# Designing a Binder for High Molecular Weight Rubredoxin

The target is high molecular weight rubredoxin from Planctomycetaceae, possibly one domain of it.

Target sequence: MNSDDNPISNDPFALIDPQLWLITSASQNRRSGLIATFVTKASIVPDCPRFVIGLARQHETCRLLEESGTCVLHLFSQEKCEWVEKFGVPSGAKIDKFAQIDIQTLKTGAPVLSDAICAFDCQVERNWETGDRILFLLQVVESKMLNPGTPLRFTEMWNTASTELCQKLSFLLVRDQQIDRQAIMKWREASE

Starting binder sequence: NERAEELIERVREAMGEEMTEKHEELLIKFVAMSVEEMGEDLDDEEEWEILFEALLIFLRQNQ

Here is the predicted structure of the unmutated complex.
């Protein structure tokens, strides 16, 4: 068995294989969710748990988070891979994506999907504009273990997704990159 | 919709001989998806230019 069957990539970003998160929020009888990879622990103190997330303004979940100051961060397993398309690909139809999903709530009232592995119920402490995203510092106000499982990572999702889903996700990524590039450039110019 | 047809033709012209049957299918599919998503933003010229650039980049990556 030789180790040359999988040559090393020249792109260091290919080494980053993040967990996939489902982030949900709600405000004034509206609710939304998105699939995100920009989620990281922001504190190591056990009784002061915090996260930083980065959301783009064009996403409804970002708007709801700004309005309500609340969200839920979920880890989920490959058994719930259908959530990737449901929450990661925009729908033109006015359909409540949550209507046929088992939902509960914790302290903030933001939607918790009962079939996730775990949920972190969060309140915004601060946020910052960085051009293409709003960075939110989130205080965890309650957390819950829901189901056993292994958190899904990007590479596993990509390698098992249908060709059609991969095409949709790839197109949406390219489109969001064009939007984000313009936003970054405008933000940098305004900072001069 | 007239803007959608204009966008499709712009992409066809920009791709030229690079355009394949697969590219044609993807182009029509993602223009339709994008128009359905846009709703009231159909008059936003910046949005249409973003779509043009994104489609061109995406199609070139897929051949």
């Amino acid at each position: 068995m030789n180790s040359d069957d999988n040559p090393i990539s020249n792109d260091p970003f290919a080494l980053i294989d993040p967990q996939l998160w489902l982030i949900t929020s709600a405000s004034q009888n509206r609710r939304s969710g998105l699939i995100a990879t920009f989620v990281t622990k922001a504190s190591i103190v056990p009784d002061c748990p915090r996260f930083v997330i980065g959301l783009a303004r064009q996403h409804e979940t970002c708007r709801l988070l700004e309005e309500s100051g609340t969200c839920v961060l979920h880890l989920f397993s490959q058994e719930k891979c259908e959530w990737v398309e449901k929450f990661g690909v925009p729908s033109g139809a006015k359909i409540d994506k949550f209507a046929q999903i088992d939902i509960q709530t914790l302290k903030t009232g933001a939607p918790v999907l009962s079939d996730a592995i775990c949920a972190f119920d969060c309140q915004v402490e601060r946020n910052w504009e960085t051009g293409d995203r709003i960075l939110f510092l989130l205080q965890v106000v309650e957390s819950k273990m829901l189901n056993p499982g292994t958190p899904l990572r990007f590479t596993e999702m990509w390698n098992t997704a249908s060709t059609e889903l991969c095409q949709k996700l790839s197109f949406l990524l390219v489109r969001d990159q064009q939007i984000d590039r313009q936003a970054i450039m405008k933000w940098r110019e305004a900072s001069e | 919709n007239e803007r959608a047809e204009e966008l499709i033709e712009r992409v066809r012209e920009a791709m030229g001989e690079e355009m394949t049957e697969k590219h044609e299918e993807l182009l029509i599919k993602f223009v339709a998806m994008s128009v359905e998503e846009m709703g009231e933003d159909l008059d936003d010229e910046e949005e249409w230019e973003i779509l043009f650039e994104a489609l061109l980049i995406f199609l070139r990556q897929n051949q």

The structures and binding outcomes below all come from computational prediction; none has been measured.

## Methionine in place of Glu37 and Ala54

Problem: The starting design is the first reference. Its Glu37, on helix 2, packs against the target's Pro90 and forms a salt bridge with the target's Arg175. Its Ala54, on helix 3, packs on the target's Val174 and Arg175. Briefly: methionine at both positions, and binding?

Solution: Impairs it, by a wide margin in the prediction. The model finds no reliable placement for this design, so its new contacts cannot be read. One likely factor is that methionine carries no charge and cannot replace the salt bridge to Arg175. The reference stays as it was.

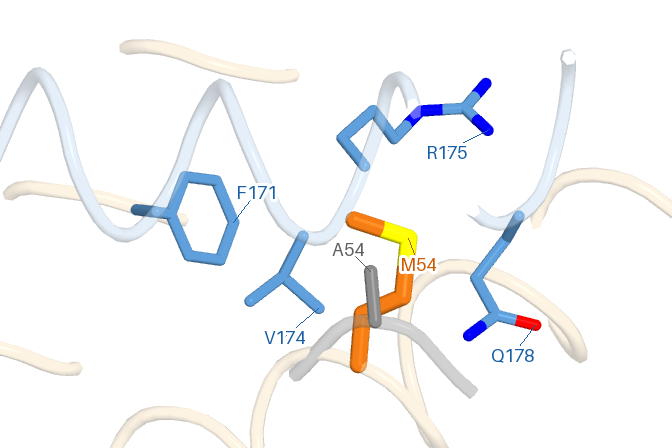
Methionine in place of Ala54, near the target's Phe171, Val174, Arg175 and Gln178, with the old side chain gray, the new one orange and the target's residues blue. In every panel, a dashed line is a polar contact in that particular model; the description keeps to bonds found in a majority of the models.

## Valine in place of Leu55, methionine in place of Ile57

Problem: Both residues sit on helix 3. Leu55 packs on the target's Phe171, and Ile57 on the target's Val174. Describe the change in predicted affinity resulting from the two swaps.

Solution: Predicted affinity falls. Val55 still packs on Phe171, but Met57 makes only glancing contact with Val174 and Gln178. New hydrogen bonds elsewhere, from the binder's Ser34 to Arg175 and Glu37 to the target's His59, do not rescue the design. Weaker nonpolar packing by Met57 may be the cause. The reference is unchanged.

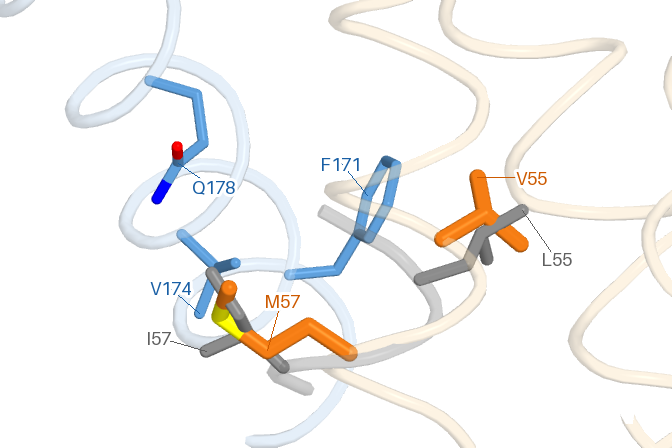
Methionine in place of Ile57 and valine in place of Leu55, near the target's Phe171, Val174 and Gln178.

## Tyrosine in place of Lys22 and Phe30

Problem: On helix 2, Lys22 only grazes the target's Gln167, while Phe30 packs on the target's Gln167, Lys168 and Phe171. Identify the impact of the two tyrosines on the binding strength of this binder.

Solution: Binding strength is predicted to increase. Tyr22 hydrogen-bonds to Gln167. Tyr30 keeps all of Phe30's packing and adds hydrogen bonds to Gln167 and to the backbone of Lys168. Tyrosine probably helps by pairing an aromatic ring with a polar hydroxyl. Both swaps carry forward into the new reference.

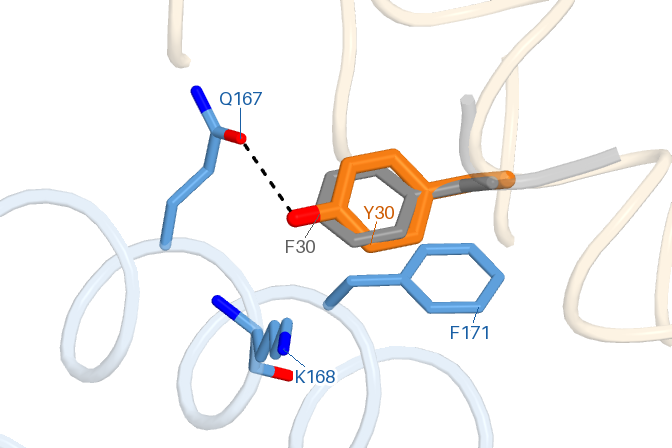
Tyrosine in place of Phe30, near the target's Gln167, Lys168 and Phe171.

## Tryptophan in place of Glu37, Ile50 and Gln61

Problem: Glu37 still packs on Pro90 and pairs with Arg175. On helix 3, Ile50 packs on the target's Gln178, Ile179 and Gln182, and Gln61 grazes Val174. Would ordering the triple-tryptophan design give me a better binder than I have now?

Solution: No, a worse binder, according to the prediction. Trp37 gains packing on Val89, Pro90, Phe171 and Leu172, plus a hydrogen bond to Pro90's backbone. Trp50 keeps its packing and hydrogen-bonds to Gln182, and Trp61 packs on Val174. More contact is not enough here, perhaps because the salt bridge to Arg175 is gone. The reference stands.

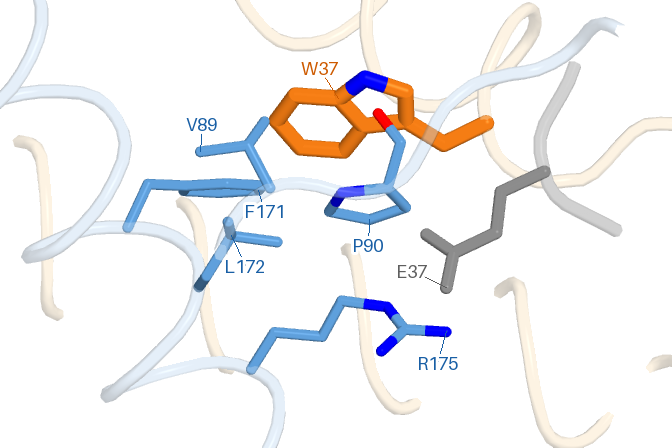
Tryptophan in place of Glu37, near the target's Val89, Pro90, Phe171, Leu172 and Arg175.

## Phenylalanine in place of Tyr22 and Tyr30, glutamate in place of Gln61

Problem: Tyr22 hydrogen-bonds to Gln167. Tyr30 does too, while also packing on Gln167, Lys168 and Phe171 and bonding to Lys168's backbone. Gln61 grazes Val174. Is binding impaired by these three swaps?

Solution: Yes, impaired, in the model's estimate. Phe30 keeps the packing but loses the hydrogen bonds, Phe22 only brushes Gln167, and Glu61 touches Val174 as lightly as before. The missing hydroxyls are a likely reason, though Glu61 could contribute. The reference keeps its tyrosines.

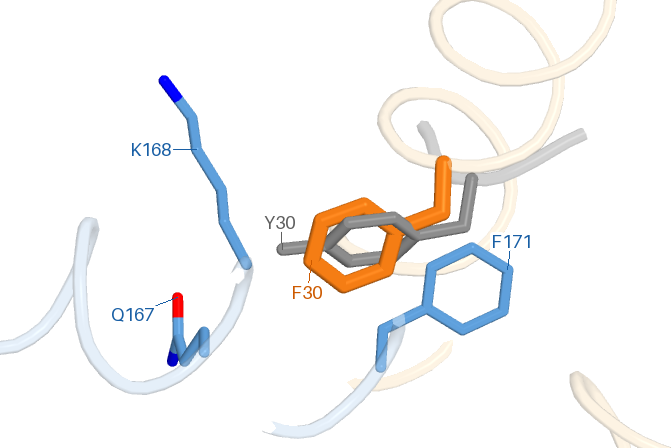
Phenylalanine in place of Tyr30, near the target's Gln167, Lys168 and Phe171.

## Glutamate in place of Tyr22, arginine in place of Lys29, methionine in place of Ile50

Problem: Tyr22 hydrogen-bonds to Gln167. Lys29, on helix 2, forms a salt bridge with the target's Glu164 and a hydrogen bond to Gln167. Ile50 packs on Gln178, Ile179 and Gln182. Briefly: these three swaps and binding?

Solution: Impairs it, with a large predicted drop. Glu22 has no steady contact with the target, and Arg29 barely reaches Gln167 and loses the salt bridge. Met50 keeps the old packing. The lost polar contacts on helix 2 are the likelier explanation. The reference is retained.

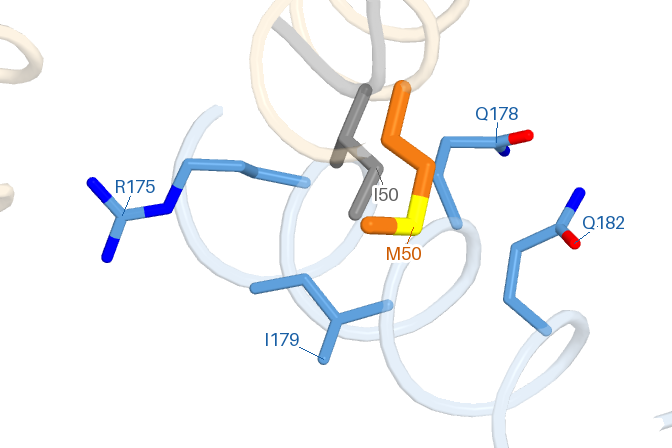
Methionine in place of Ile50, near the target's Arg175, Gln178, Ile179 and Gln182.

## Glutamine in place of Glu37, tyrosine in place of Phe58

Problem: Glu37 packs on Pro90 and pairs with Arg175. Phe58, on helix 3, packs on the target's Ser170 and Phe171. Describe the change in predicted affinity resulting from this pair of swaps.

Solution: Predicted affinity falls, and far. Gln37 still packs on Pro90, and hydrogen-bonds to Arg175 and to Pro90's backbone; its own backbone bonds with that of Gly92. Tyr58 keeps its packing and adds Val174. The contact list looks rich, so it does not fully explain the drop; losing the negative charge opposite Arg175 is one candidate. The reference holds.

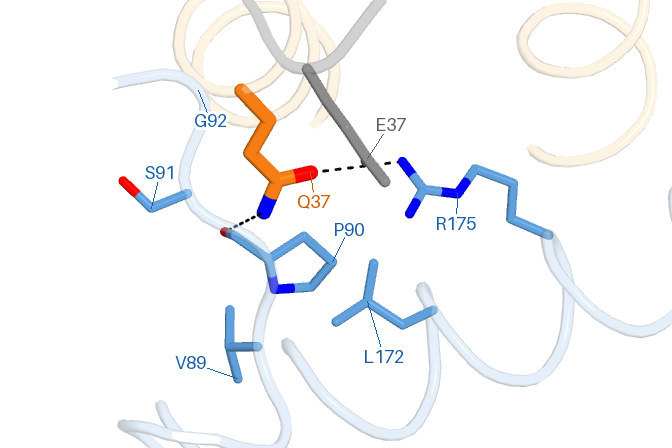
Glutamine in place of Glu37, near the target's Val89, Pro90, Ser91, Gly92, Leu172 and Arg175.

## Glutamine in place of Leu26, aspartate in place of Ser34, tyrosine in place of Ile57

Problem: On helix 2, Leu26 packs on Gln167 and Ser34 grazes Phe171 and Arg175. On helix 3, Ile57 packs on Val174. Identify the impact of the three swaps on the binding strength of this binder.

Solution: Binding strength is predicted to decrease sharply. Asp34 gains packing on Phe171 and a salt bridge with Arg175, and Tyr57 still packs on Val174. But Gln26 has no steady contact, and Tyr30 loses its packing on, and hydrogen bond to, Gln167. Those losses may outweigh the new charge pair. The reference does not change.

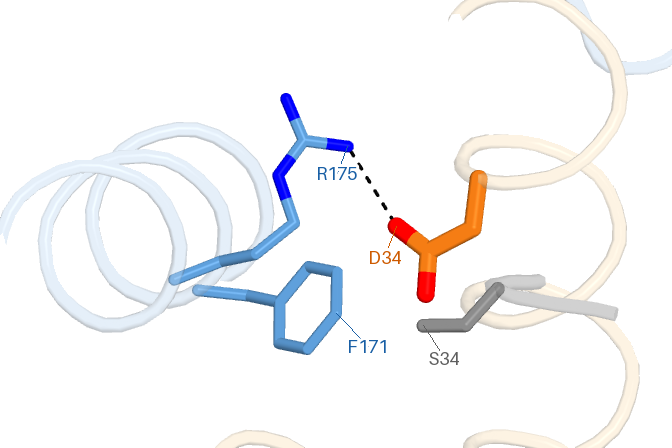
Aspartate in place of Ser34, near the target's Phe171 and Arg175.

## Valine in place of Leu26, serine in place of Tyr30, isoleucine in place of Glu46

Problem: Leu26 packs on Gln167, and Tyr30 packs and hydrogen-bonds around Gln167 and Lys168 while also packing on Phe171. Glu46, on helix 3, forms a salt bridge with the target's Lys186. Would ordering this design give me a better binder than I have now?

Solution: No, a much worse binder is predicted. The pose is too uncertain to assign new contacts. Serine lacks tyrosine's ring and isoleucine lacks glutamate's charge, so both losses may contribute. The reference survives.

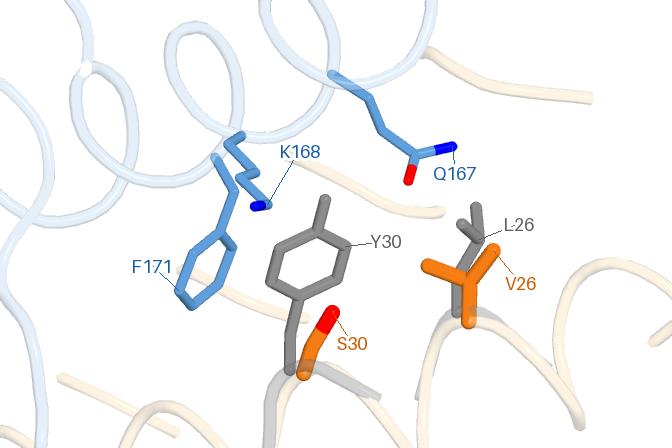
Serine in place of Tyr30 and valine in place of Leu26, laid onto the earlier design's pose, near the target's Gln167, Lys168 and Phe171.

## Isoleucine in place of Tyr30, leucine in place of Glu46, aspartate in place of Ala54

Problem: Tyr30 and Glu46 make the contacts just described, and Ala54 packs on Val174 and Arg175. Is binding impaired by these swaps?

Solution: Yes, severely impaired, by prediction. Ile30 still packs on Lys168 and Phe171 but loses every contact with Gln167. Leu46 has no steady contact, and Asp54 packs on Phe171 and Arg175 but not Val174. Replacing polar or charged groups with oily ones at 30 and 46 probably costs binding. The reference remains.

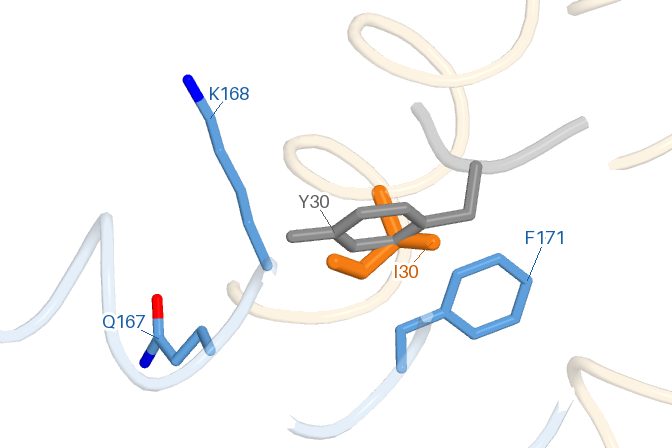
Isoleucine in place of Tyr30, near the target's Gln167, Lys168 and Phe171.

## Asparagine in place of Tyr22, serine in place of Leu26, leucine in place of Glu36

Problem: Tyr22 hydrogen-bonds to Gln167, Leu26 packs on the same residue, and Glu36, on helix 2, packs on Gly92. Briefly: these three swaps and binding?

Solution: Impairs it, again by a large predicted margin. Leu36 still packs on Gly92, but Asn22 and Ser26 have no steady contact. Both are smaller than the residues they replace, which may explain the lost grip on Gln167. The reference is kept.

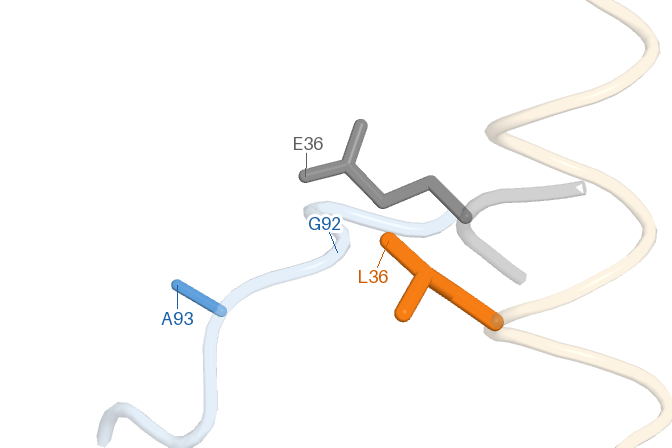
Leucine in place of Glu36, near the target's Gly92 and Ala93.

## Lysine in place of Ile8, tyrosine in place of Lys29, aspartate in place of Glu37

Problem: Ile8, on helix 1, has no steady target contact. Lys29 pairs with Glu164 and hydrogen-bonds to Gln167, and Glu37 packs on Pro90 and pairs with Arg175. Describe the change in predicted affinity resulting from the three swaps.

Solution: Predicted affinity rises. Lys8 still touches nothing steadily. Tyr29 gives up the salt bridge and packs on Lys168, while Asp37 preserves both of Glu37's contacts. Ser34 now hydrogen-bonds to Arg175. Keeping a negative charge at 37 fits the result, but the gain cannot be assigned to one swap. All three join the reference.

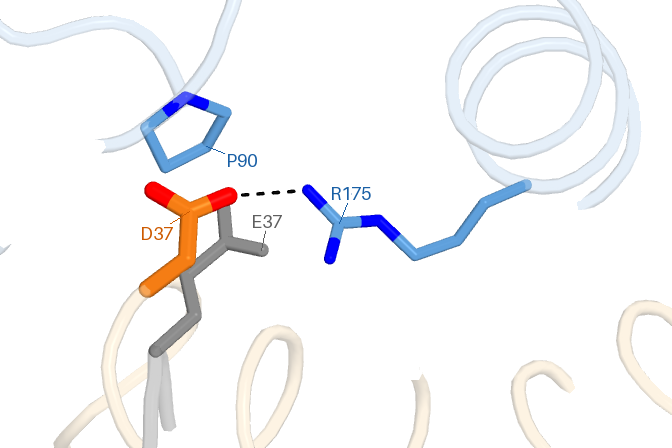
Aspartate in place of Glu37, near the target's Pro90 and Arg175.

## Methionine in place of Glu47, leucine in place of Ile50

Problem: On helix 3, Glu47 barely meets Ile179, while Ile50 packs on Gln178, Ile179 and Gln182. Identify the impact of the two swaps on the binding strength of this binder.

Solution: Binding strength is predicted to increase. Met47 now packs on Ile179, and Leu50 keeps all of Ile50's packing. Nonpolar Met47 probably suits nonpolar Ile179 better than a charged glutamate does, though Leu50 may also help. Both swaps enter the reference.

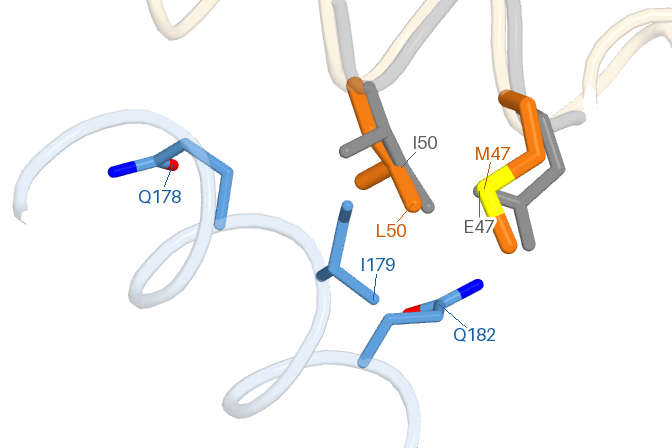
Leucine in place of Ile50 and methionine in place of Glu47, near the target's Gln178, Ile179 and Gln182.

## Methionine in place of Tyr30, phenylalanine in place of Glu36, alanine in place of Leu51

Problem: Tyr30 packs on Gln167, Lys168 and Phe171 and hydrogen-bonds to the first two. Glu36 packs on Gly92, and Leu51, on helix 3, packs on Arg175. Would ordering this design give me a better binder than I have now?

Solution: No, a far worse binder is expected. The predicted pose is not dependable, so the new contacts stay unknown. Methionine cannot supply tyrosine's hydrogen bonds, and alanine offers less surface than leucine; either could matter. The reference is untouched.

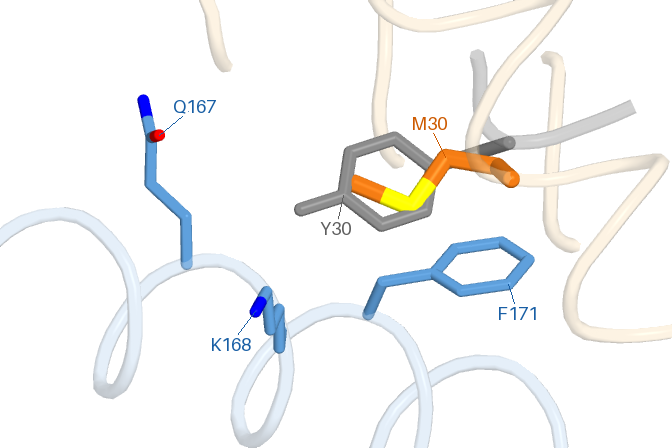
Methionine in place of Tyr30, near the target's Gln167, Lys168 and Phe171.

## Tryptophan in place of Ser34, glutamine in place of Ile57

Problem: Ser34 hydrogen-bonds to Arg175, and Ile57 packs on Val174. Is binding impaired by this pair of swaps?

Solution: Yes, heavily impaired, as modelled. Trp34 packs on Arg175 without the hydrogen bond. Gln57 still packs on Val174 and gains a hydrogen bond to Gln178. These contacts alone do not account for so large a fall; tryptophan's bulk is one possible reason. The reference stays.

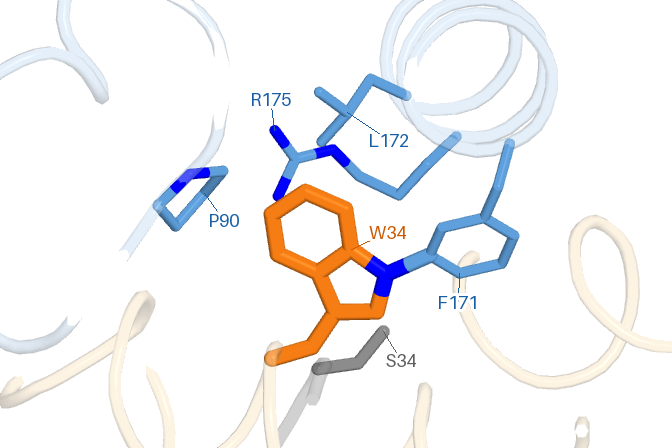
Tryptophan in place of Ser34, near the target's Pro90, Phe171, Leu172 and Arg175.

## The best design

The overall best is the reference formed by adding Met47 and Leu50. It also carries Lys8, Tyr22, Tyr29, Tyr30 and Asp37, and is predicted to bind far better than the starting design.

Final binder sequence: NERAEELKERVREAMGEEMTEYHEELLIYYVAMSVEDMGEDLDDEEMWELLFEALLIFLRQNQ

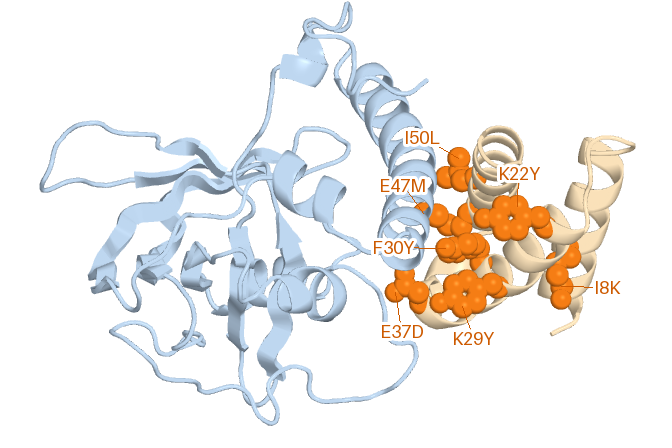
The whole final complex, with the target pale blue, the binder pale orange and the side chains that differ from the start shown as orange spheres.

## What this target wants from a binder

Because every design combines swaps, these lessons are what the predictions favor, not isolated effects.

On helix 2, they favor tyrosine at 22 and 30, where a ring and a hydroxyl can both engage the Gln167 and Lys168 region. Phenylalanine at both positions, tested alongside Glu61, does worse. Position 37 favors a negative charge facing Arg175: aspartate holds its place, while methionine, tryptophan and glutamine all appear in losing designs. Small, polar Ser34 is also favored over aspartate or tryptophan. Tyr29 belongs to the best design, though its own share of the gain is unclear.

On helix 3, they favor nonpolar side chains: methionine at 47 and leucine at 50 near Ile179, Leu55 and Phe58 by Phe171, and Ile57 by Val174. Ala54 is best left small, since methionine and aspartate there both accompany large losses. Glu46 is worth keeping for its salt bridge with Lys186.

What to avoid is removing charge at 37 or 46, stripping the ring or hydroxyl from 30, and assuming that more contacts mean better binding. The tryptophan and glutamine designs gain contacts and still fall behind.